User: What chemical problem does this site on a ubiquinol-cytochrome c chaperone domain-containing protein from Alphaproteobacteria pose for a 93-residue minibinder?

Target: MDLLRHFRPSPFEIAARQLYIAAVEQARNPLFYQSCGVPDTPDGRFDMIVIHVVLLLRRMKQDREATSALSQALFDLMFADMDQNLREMGVGDVSVGPRIKAMAKNFYGRLAAYDQALAADAPEGALEAALRRNLYRKSAPSIDLVAAVADYMRREAEALAAVATDDLCRAAVRFGTPPAVS

Starting binder: MEEVVKKFEKLEKKAEKLRKRFLGDGLSEKEDKKIHKEAKELFEELLDAMDELLEAHKKAGDDPEAKKIYLVLASIFAKLRRKIIRMHLLTPN

Folding the sequences together gives this model.
Amino acid sequence: MDLLRHFRPSPFEIAARQLYIAAVEQARNPLFYQSCGVPDTPDGRFDMIVIHVVLLLRRMKQDREATSALSQALFDLMFADMDQNLREMGVGDVSVGPRIKAMAKNFYGRLAAYDQALAADAPEGALEAALRRNLYRKSAPSIDLVAAVADYMRREAEALAAVATDDLCRAAVRFGTPPAVS
Amino acid sequence: MEEVVKKFEKLEKKAEKLRKRFLGDGLSEKEDKKIHKEAKELFEELLDAMDELLEAHKKAGDDPEAKKIYLVLASIFAKLRRKIIRMHLLTPN
Repeated sequence: MDLLRHFRPSPFEIAARQLYIAAVEQARNPLFYQSCGVPDTPDGRFDMIVIHVVLLLRRMKQDREATSALSQALFDLMFADMDQNLREMGVGDVSVGPRIKAMAKNFYGRLAAYDQALAADAPEGALEAALRRNLYRKSAPSIDLVAAVADYMRREAEALAAVATDDLCRAAVRFGTPPAVS
Repeated sequence: MEEVVKKFEKLEKKAEKLRKRFLGDGLSEKEDKKIHKEAKELFEELLDAMDELLEAHKKAGDDPEAKKIYLVLASIFAKLRRKIIRMHLLTPN
């Protein structure tokens, strides 16, 4: 084990950690759960983190060459968190494979759905449908709650698109206020 | 189990070829869209390979050599999934 690599992270590894922390902190904002009807469960809390990571990754796509190391570091962090849950299982090893597959499929499905639904040519209602399927799942939120989160995602995607690449690579990013729906 | 190992080896080679194109010079929108589609297809192949690994592992029972191979291939699956997903997400549809 190379302790020096763990002790001296690259500037992109530092920035990715800071961006991931910002995404996690934003995803924990009570307004999503208290006002937007997001299920306050481990799955719902993870889904909110995925949403914010998608927004960051979409911004990195705008300048792929300059952000390649940053996006790799962010992916590594996110998958390390997912894999930590699998390591905590520990027992029998037999369930590791099915869980790794399920997590990979679900993570890919969420990322791809939100990314496609945020595209300029996305069909009307695509983001709201992706939110119902992936975030709300079995809950039955009102149309207004789903629309509020969808509008939030579009607003934040646009705000991130305007962030300079240098600022992004220094993790100089702040998410805006989540929706307050009554 | 031997066929599943060969399948994962093929997937590693396909992923590395795709990664070299993803990181390559002279980026074009046409090439990026092709990478996007190929990454999706490769991810689906990876999921199928994991299904085959799980079935082969189930048939092997408590064989210690089969368990060692299973853990190695599961590790390769974990590594390949993040590489492929990243290439898909960072290329246009």

Expert: The site's helices mix nonpolar patches with charged side chains, so a binder must cover the former without leaving the latter buried and unpaired. All structures and binding changes here come from computation rather than experiment. Each step mutates the reference, meaning the best binder so far.

User: In helix 2, M50 rests against target G97 and K101. Should M50Q be considered a gain-of-binding variant?

Expert: No, it is predicted to lose binding heavily. No reliable pose emerges, but a polar amide probably suits this snug contact less than methionine does.

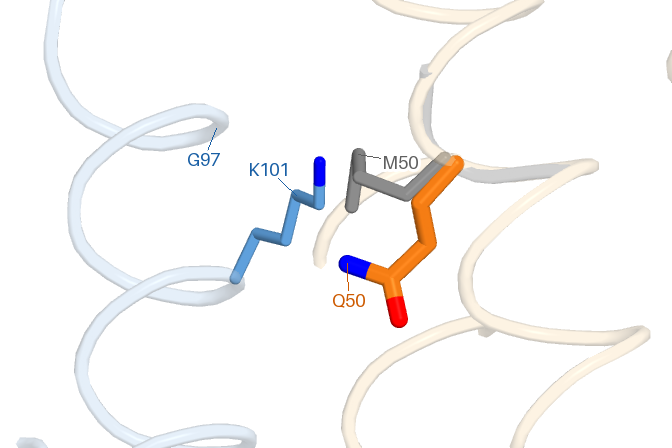
M50Q overlaid on the reference pose, with the old side chain gray, the new one orange, and target G97 and K101 blue. Each close-up shows one of several predicted models, with close polar atoms joined by dashes; the text follows the consensus of the predictions, so the two can differ.

User: Loop residue L27 grazes target R64. Does L27D push affinity up or down?

Expert: Down, and sharply, in the prediction. The binder's placement becomes uncertain, and so faint an original contact doesn't explain the loss.

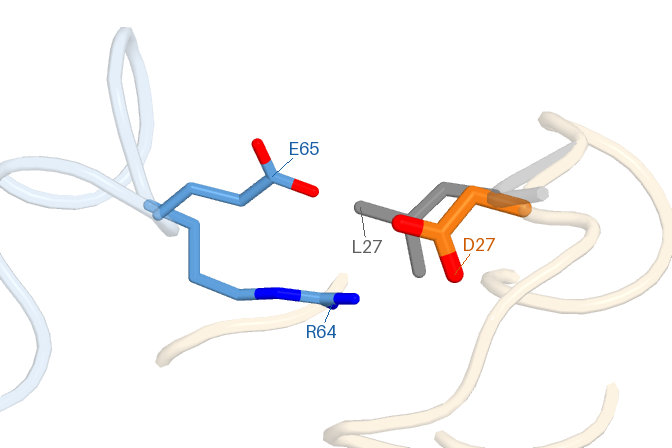
L27D overlaid on the reference pose, near target R64 and E65.

User: D51 in helix 2 forms a salt bridge with target K101, and L71 in helix 3 brushes target D93. True or false: D51N with L71I binds less tightly than the reference.

Expert: True, predicted binding is far weaker, with no dependable pose. Losing the charge that pairs with K101 is a plausible cause, though L71I may contribute.

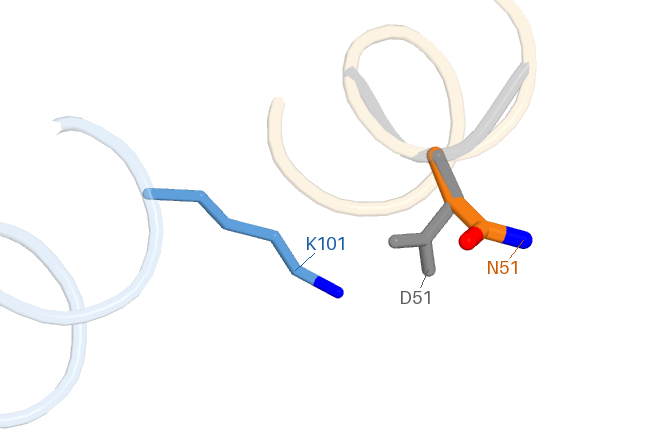
D51N overlaid on the reference pose, beside target K101.

User: I85 in helix 3 lies against target F75 and Y108. Is I85W affinity-enhancing, affinity-reducing or affinity-neutral?

Expert: Strongly affinity-reducing, as modelled. The new contacts can't be trusted, but tryptophan may be too bulky to fit beside those aromatic rings.

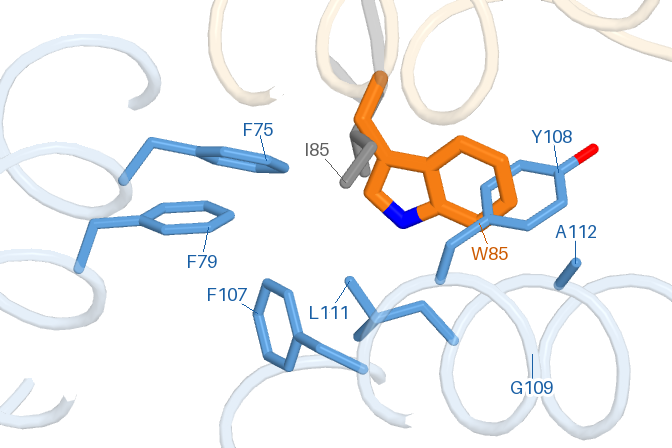
I85W overlaid on the reference pose, among target residues including F75, F79 and Y108.

User: F43 in helix 2 covers target A104, K105 and Y108. R81 in helix 3 touches target F79 and A104 and pairs with D83. Is F43G with R81H worth pursuing for binding?

Expert: No, it is expected to bind far worse, and its position is unresolved. Glycine removes a broad nonpolar surface and may loosen the helix, while histidine probably cannot keep the salt bridge. Either could be responsible.

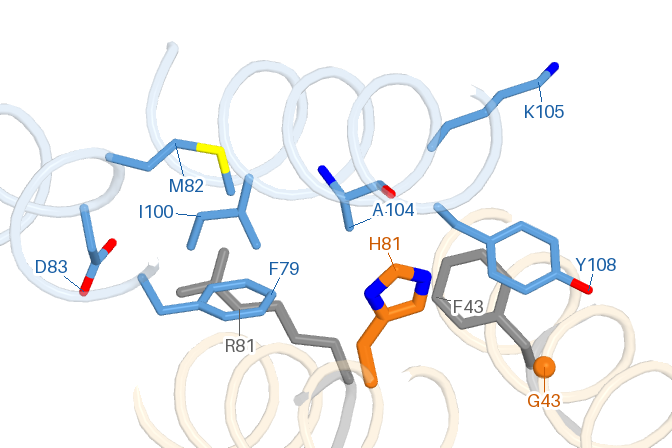
F43G and R81H, with target residues including F79, D83, A104 and Y108.

User: F22 in helix 1 leans on target R64 and makes a backbone hydrogen bond to it. Y70 in helix 3 hydrogen-bonds to the backbone of target V94 and G97. How does F22D with Y70H affect the bound state?

Expert: The modelled bound state is destabilised, leaving no convincing pose. Aspartate lacks the ring that meets R64, and histidine may fall short of tyrosine's partners, but their effects aren't separable.

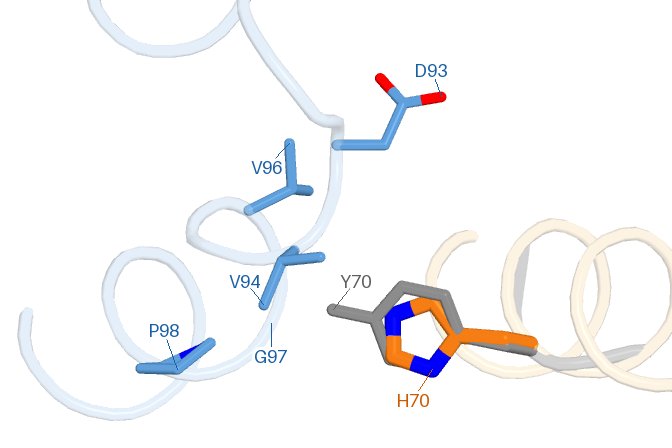
Y70H overlaid on the reference pose, near target D93, V94, V96, G97 and P98.

User: L54 in helix 2 sits against target G97 and P98. Does L54I count as a gain-of-binding variant?

Expert: Yes, it gains predicted binding and replaces the starting binder as the reference. Isoleucine touches the same residues, so the contacts don't explain the gain; its branching may simply fit better.

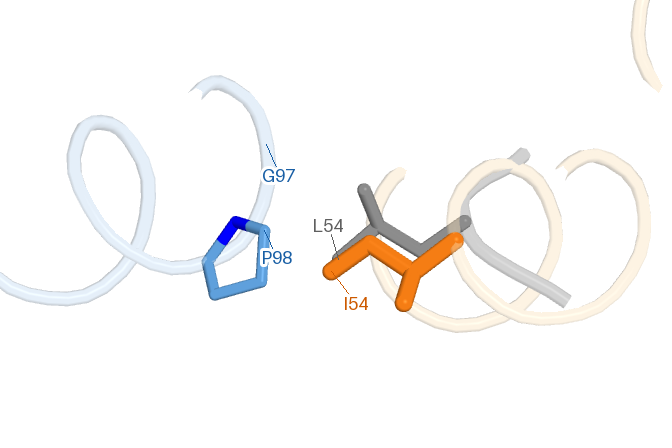
L54I beside target G97 and P98.

User: L89 in helix 3 contacts target F75, L111 and D115, with a backbone hydrogen bond to K61. In your opinion, does L89M move affinity up or down?

Expert: Up, by a large computed margin, so it joins L54I in the reference. Methionine keeps target L111 and D115 and reaches L57, giving up F75 and the K61 bond. Binder R81 also gains target I100, and binder L90 gains target M60. A longer, flexible chain probably settles better into this mostly nonpolar recess.

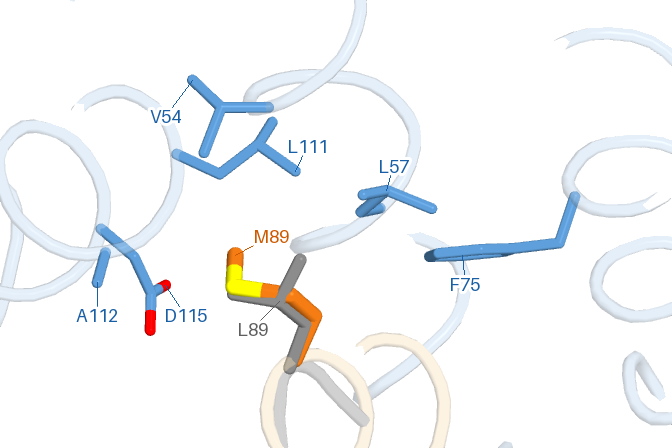
L89M among target residues including L57, F75, L111 and D115.

User: Binder F22 still meets target R64, and binder D51 pairs with target K101. True or false: F22V with D51E binds less tightly than the reference.

Expert: True, much less tightly by prediction, and no pose is trustworthy. Glutamate keeps the charge but may misplace it, while valine offers R64 less surface. Neither mutation is tested alone.

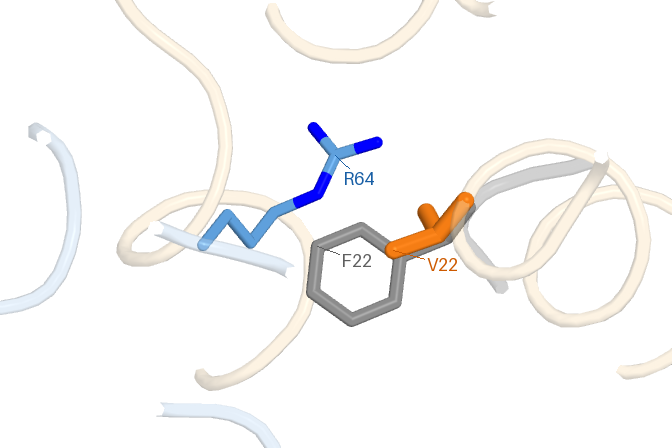
F22V overlaid on the reference pose, beside target R64.

User: In helix 3, A74 just reaches target I100, while R82 lies along target F75 and F79 and pairs with D76. How would you categorise A74K with R82V?

Expert: Affinity-reducing, with a large predicted loss. Lysine presses on I100, and valine keeps both rings but loses the salt bridge. Binder Y70 also leaves target V96. The missing ion pair, a charge crowded against nonpolar I100, or both could account for it.

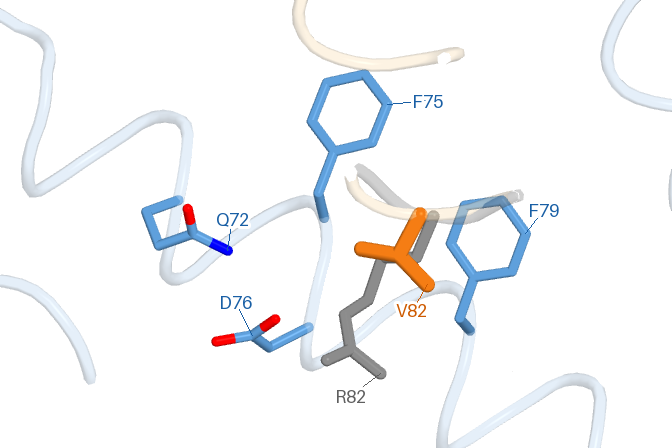
R82V with target Q72, F75, D76 and F79.

User: Loop residue G24 has no lasting contact with the target. Is G24K worth pursuing?

Expert: Not for binding, which is predicted to stay about the same, so the reference keeps glycine. Lysine skims target R64 and E65, while binder D25 meets E65 and binder G26 makes a backbone hydrogen bond to it. These peripheral contacts seem to add little.

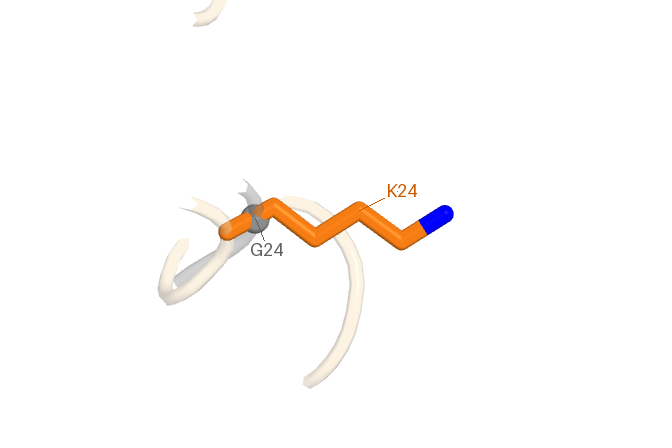
G24K, with no target residue close enough to be drawn.

User: R86 in helix 3 hydrogen-bonds to target S68, S71 and Q72 and rests on Q72 and F75. How would you characterise the impact of R86I on the bound state?

Expert: It is predicted to be destabilised. Isoleucine touches S71 and F75 but makes none of those hydrogen bonds, and binder R82 loses target F75. Binder D25 no longer sits near like-charged target E65, but losing the polar network apparently outweighs any relief.

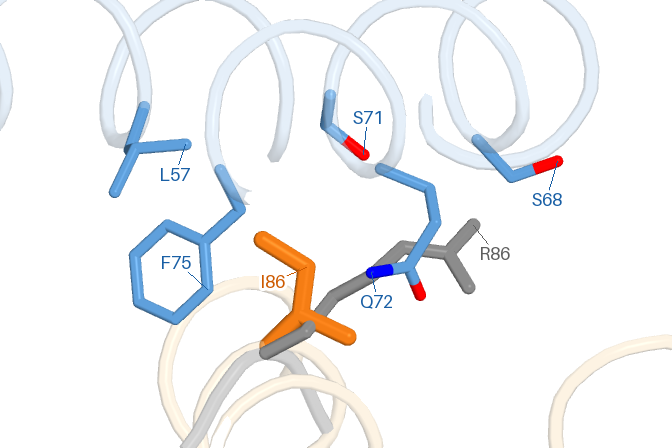
R86I with target L57, S68, S71, Q72 and F75.

User: F77 in helix 3 nestles against target I100, K101 and A104. Should F77M be considered a gain-of-binding variant?

Expert: No, computed binding falls steeply. Methionine keeps I100 and reaches target G97 but loses K101 and A104. Binder M50 and Y70 also lose their packing against target G97 and V96, respectively. The rigid ring probably both fills this space and supports its neighbours.

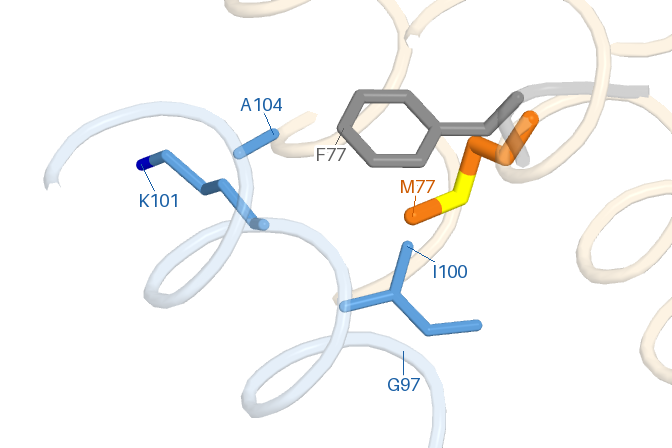
F77M with target G97, I100, K101 and A104.

User: D32 in helix 2 forms a salt bridge with target R64. Binder R81 forms one with target D83 and touches F79, I100 and A104. Does D32L with R81A push affinity up or down?

Expert: Up, the prediction says, and both mutations enter the reference. Leucine lies against R64, and alanine keeps only F79. Binder G26 gains a backbone hydrogen bond to target E65, while binder L90 stops packing against R64. Both salt bridges disappear, so perhaps they scarcely repay the cost of shedding water, though one mutation could be masking a loss from the other.

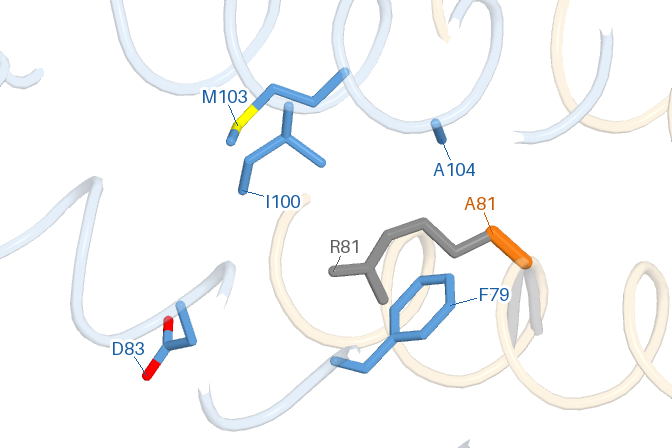
R81A with target residues including F79, D83, I100 and A104.

User: Binder A81 now touches only target F79. True or false: A81I binds less tightly than the reference.

Expert: True, it is expected to bind less tightly. Isoleucine adds target A104, but binder F43 loses target A104 and K105, and binder R82 loses target F75. A stiff, branched side chain may displace neighbours that small alanine and flexible arginine leave in place.

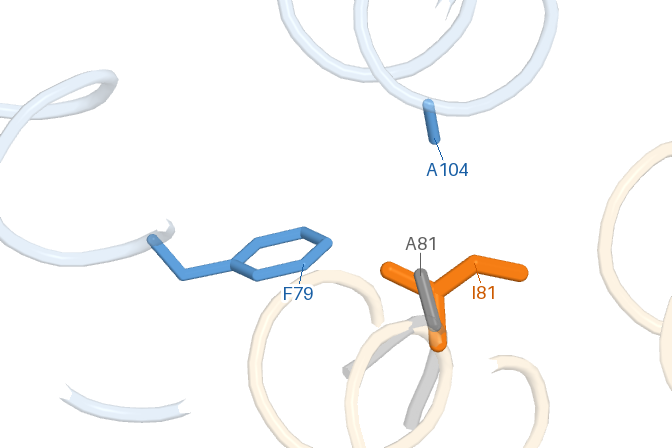
A81I beside target F79 and A104.

User: Which design comes out best overall?

Expert: The one carrying D32L, L54I, R81A and L89M, predicted to bind far better than the start: MEEVVKKFEKLEKKAEKLRKRFLGDGLSEKELKKIHKEAKELFEELLDAMDELIEAHKKAGDDPEAKKIYLVLASIFAKLARKIIRMHMLTPN

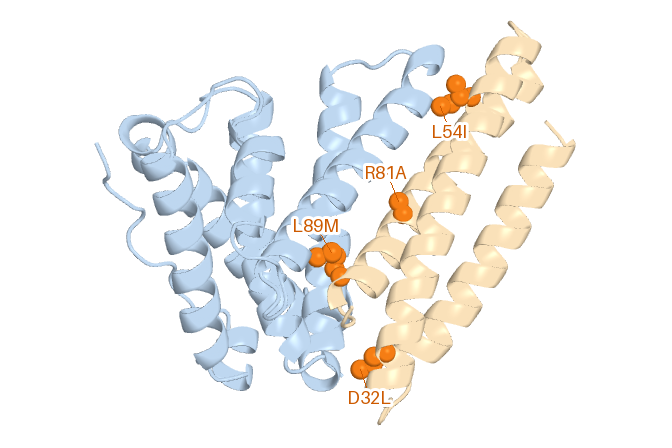
The whole final complex, with the target pale blue, the binder pale orange, and side chains that differ from the start as orange spheres.

User: What does this target want from a binder?

Expert: The predictions favor closely fitted nonpolar side chains: phenylalanine at binder position 77 against target I100 and A104, methionine at 50 and isoleucine at 54 over target G97, isoleucine at 85 against target F75 and Y108, and methionine at 89 reaching target L57 and L111. They also favor arginine at 86 for its hydrogen bonds, and alanine over isoleucine at 81.

Support for binder F22, L32, F43, D51, Y70 and R82 is less direct, because it comes from paired mutations. The predictions argue against a polar amide at 50, aspartate at 27, a bulky ring at 85, and removing the ring at 77.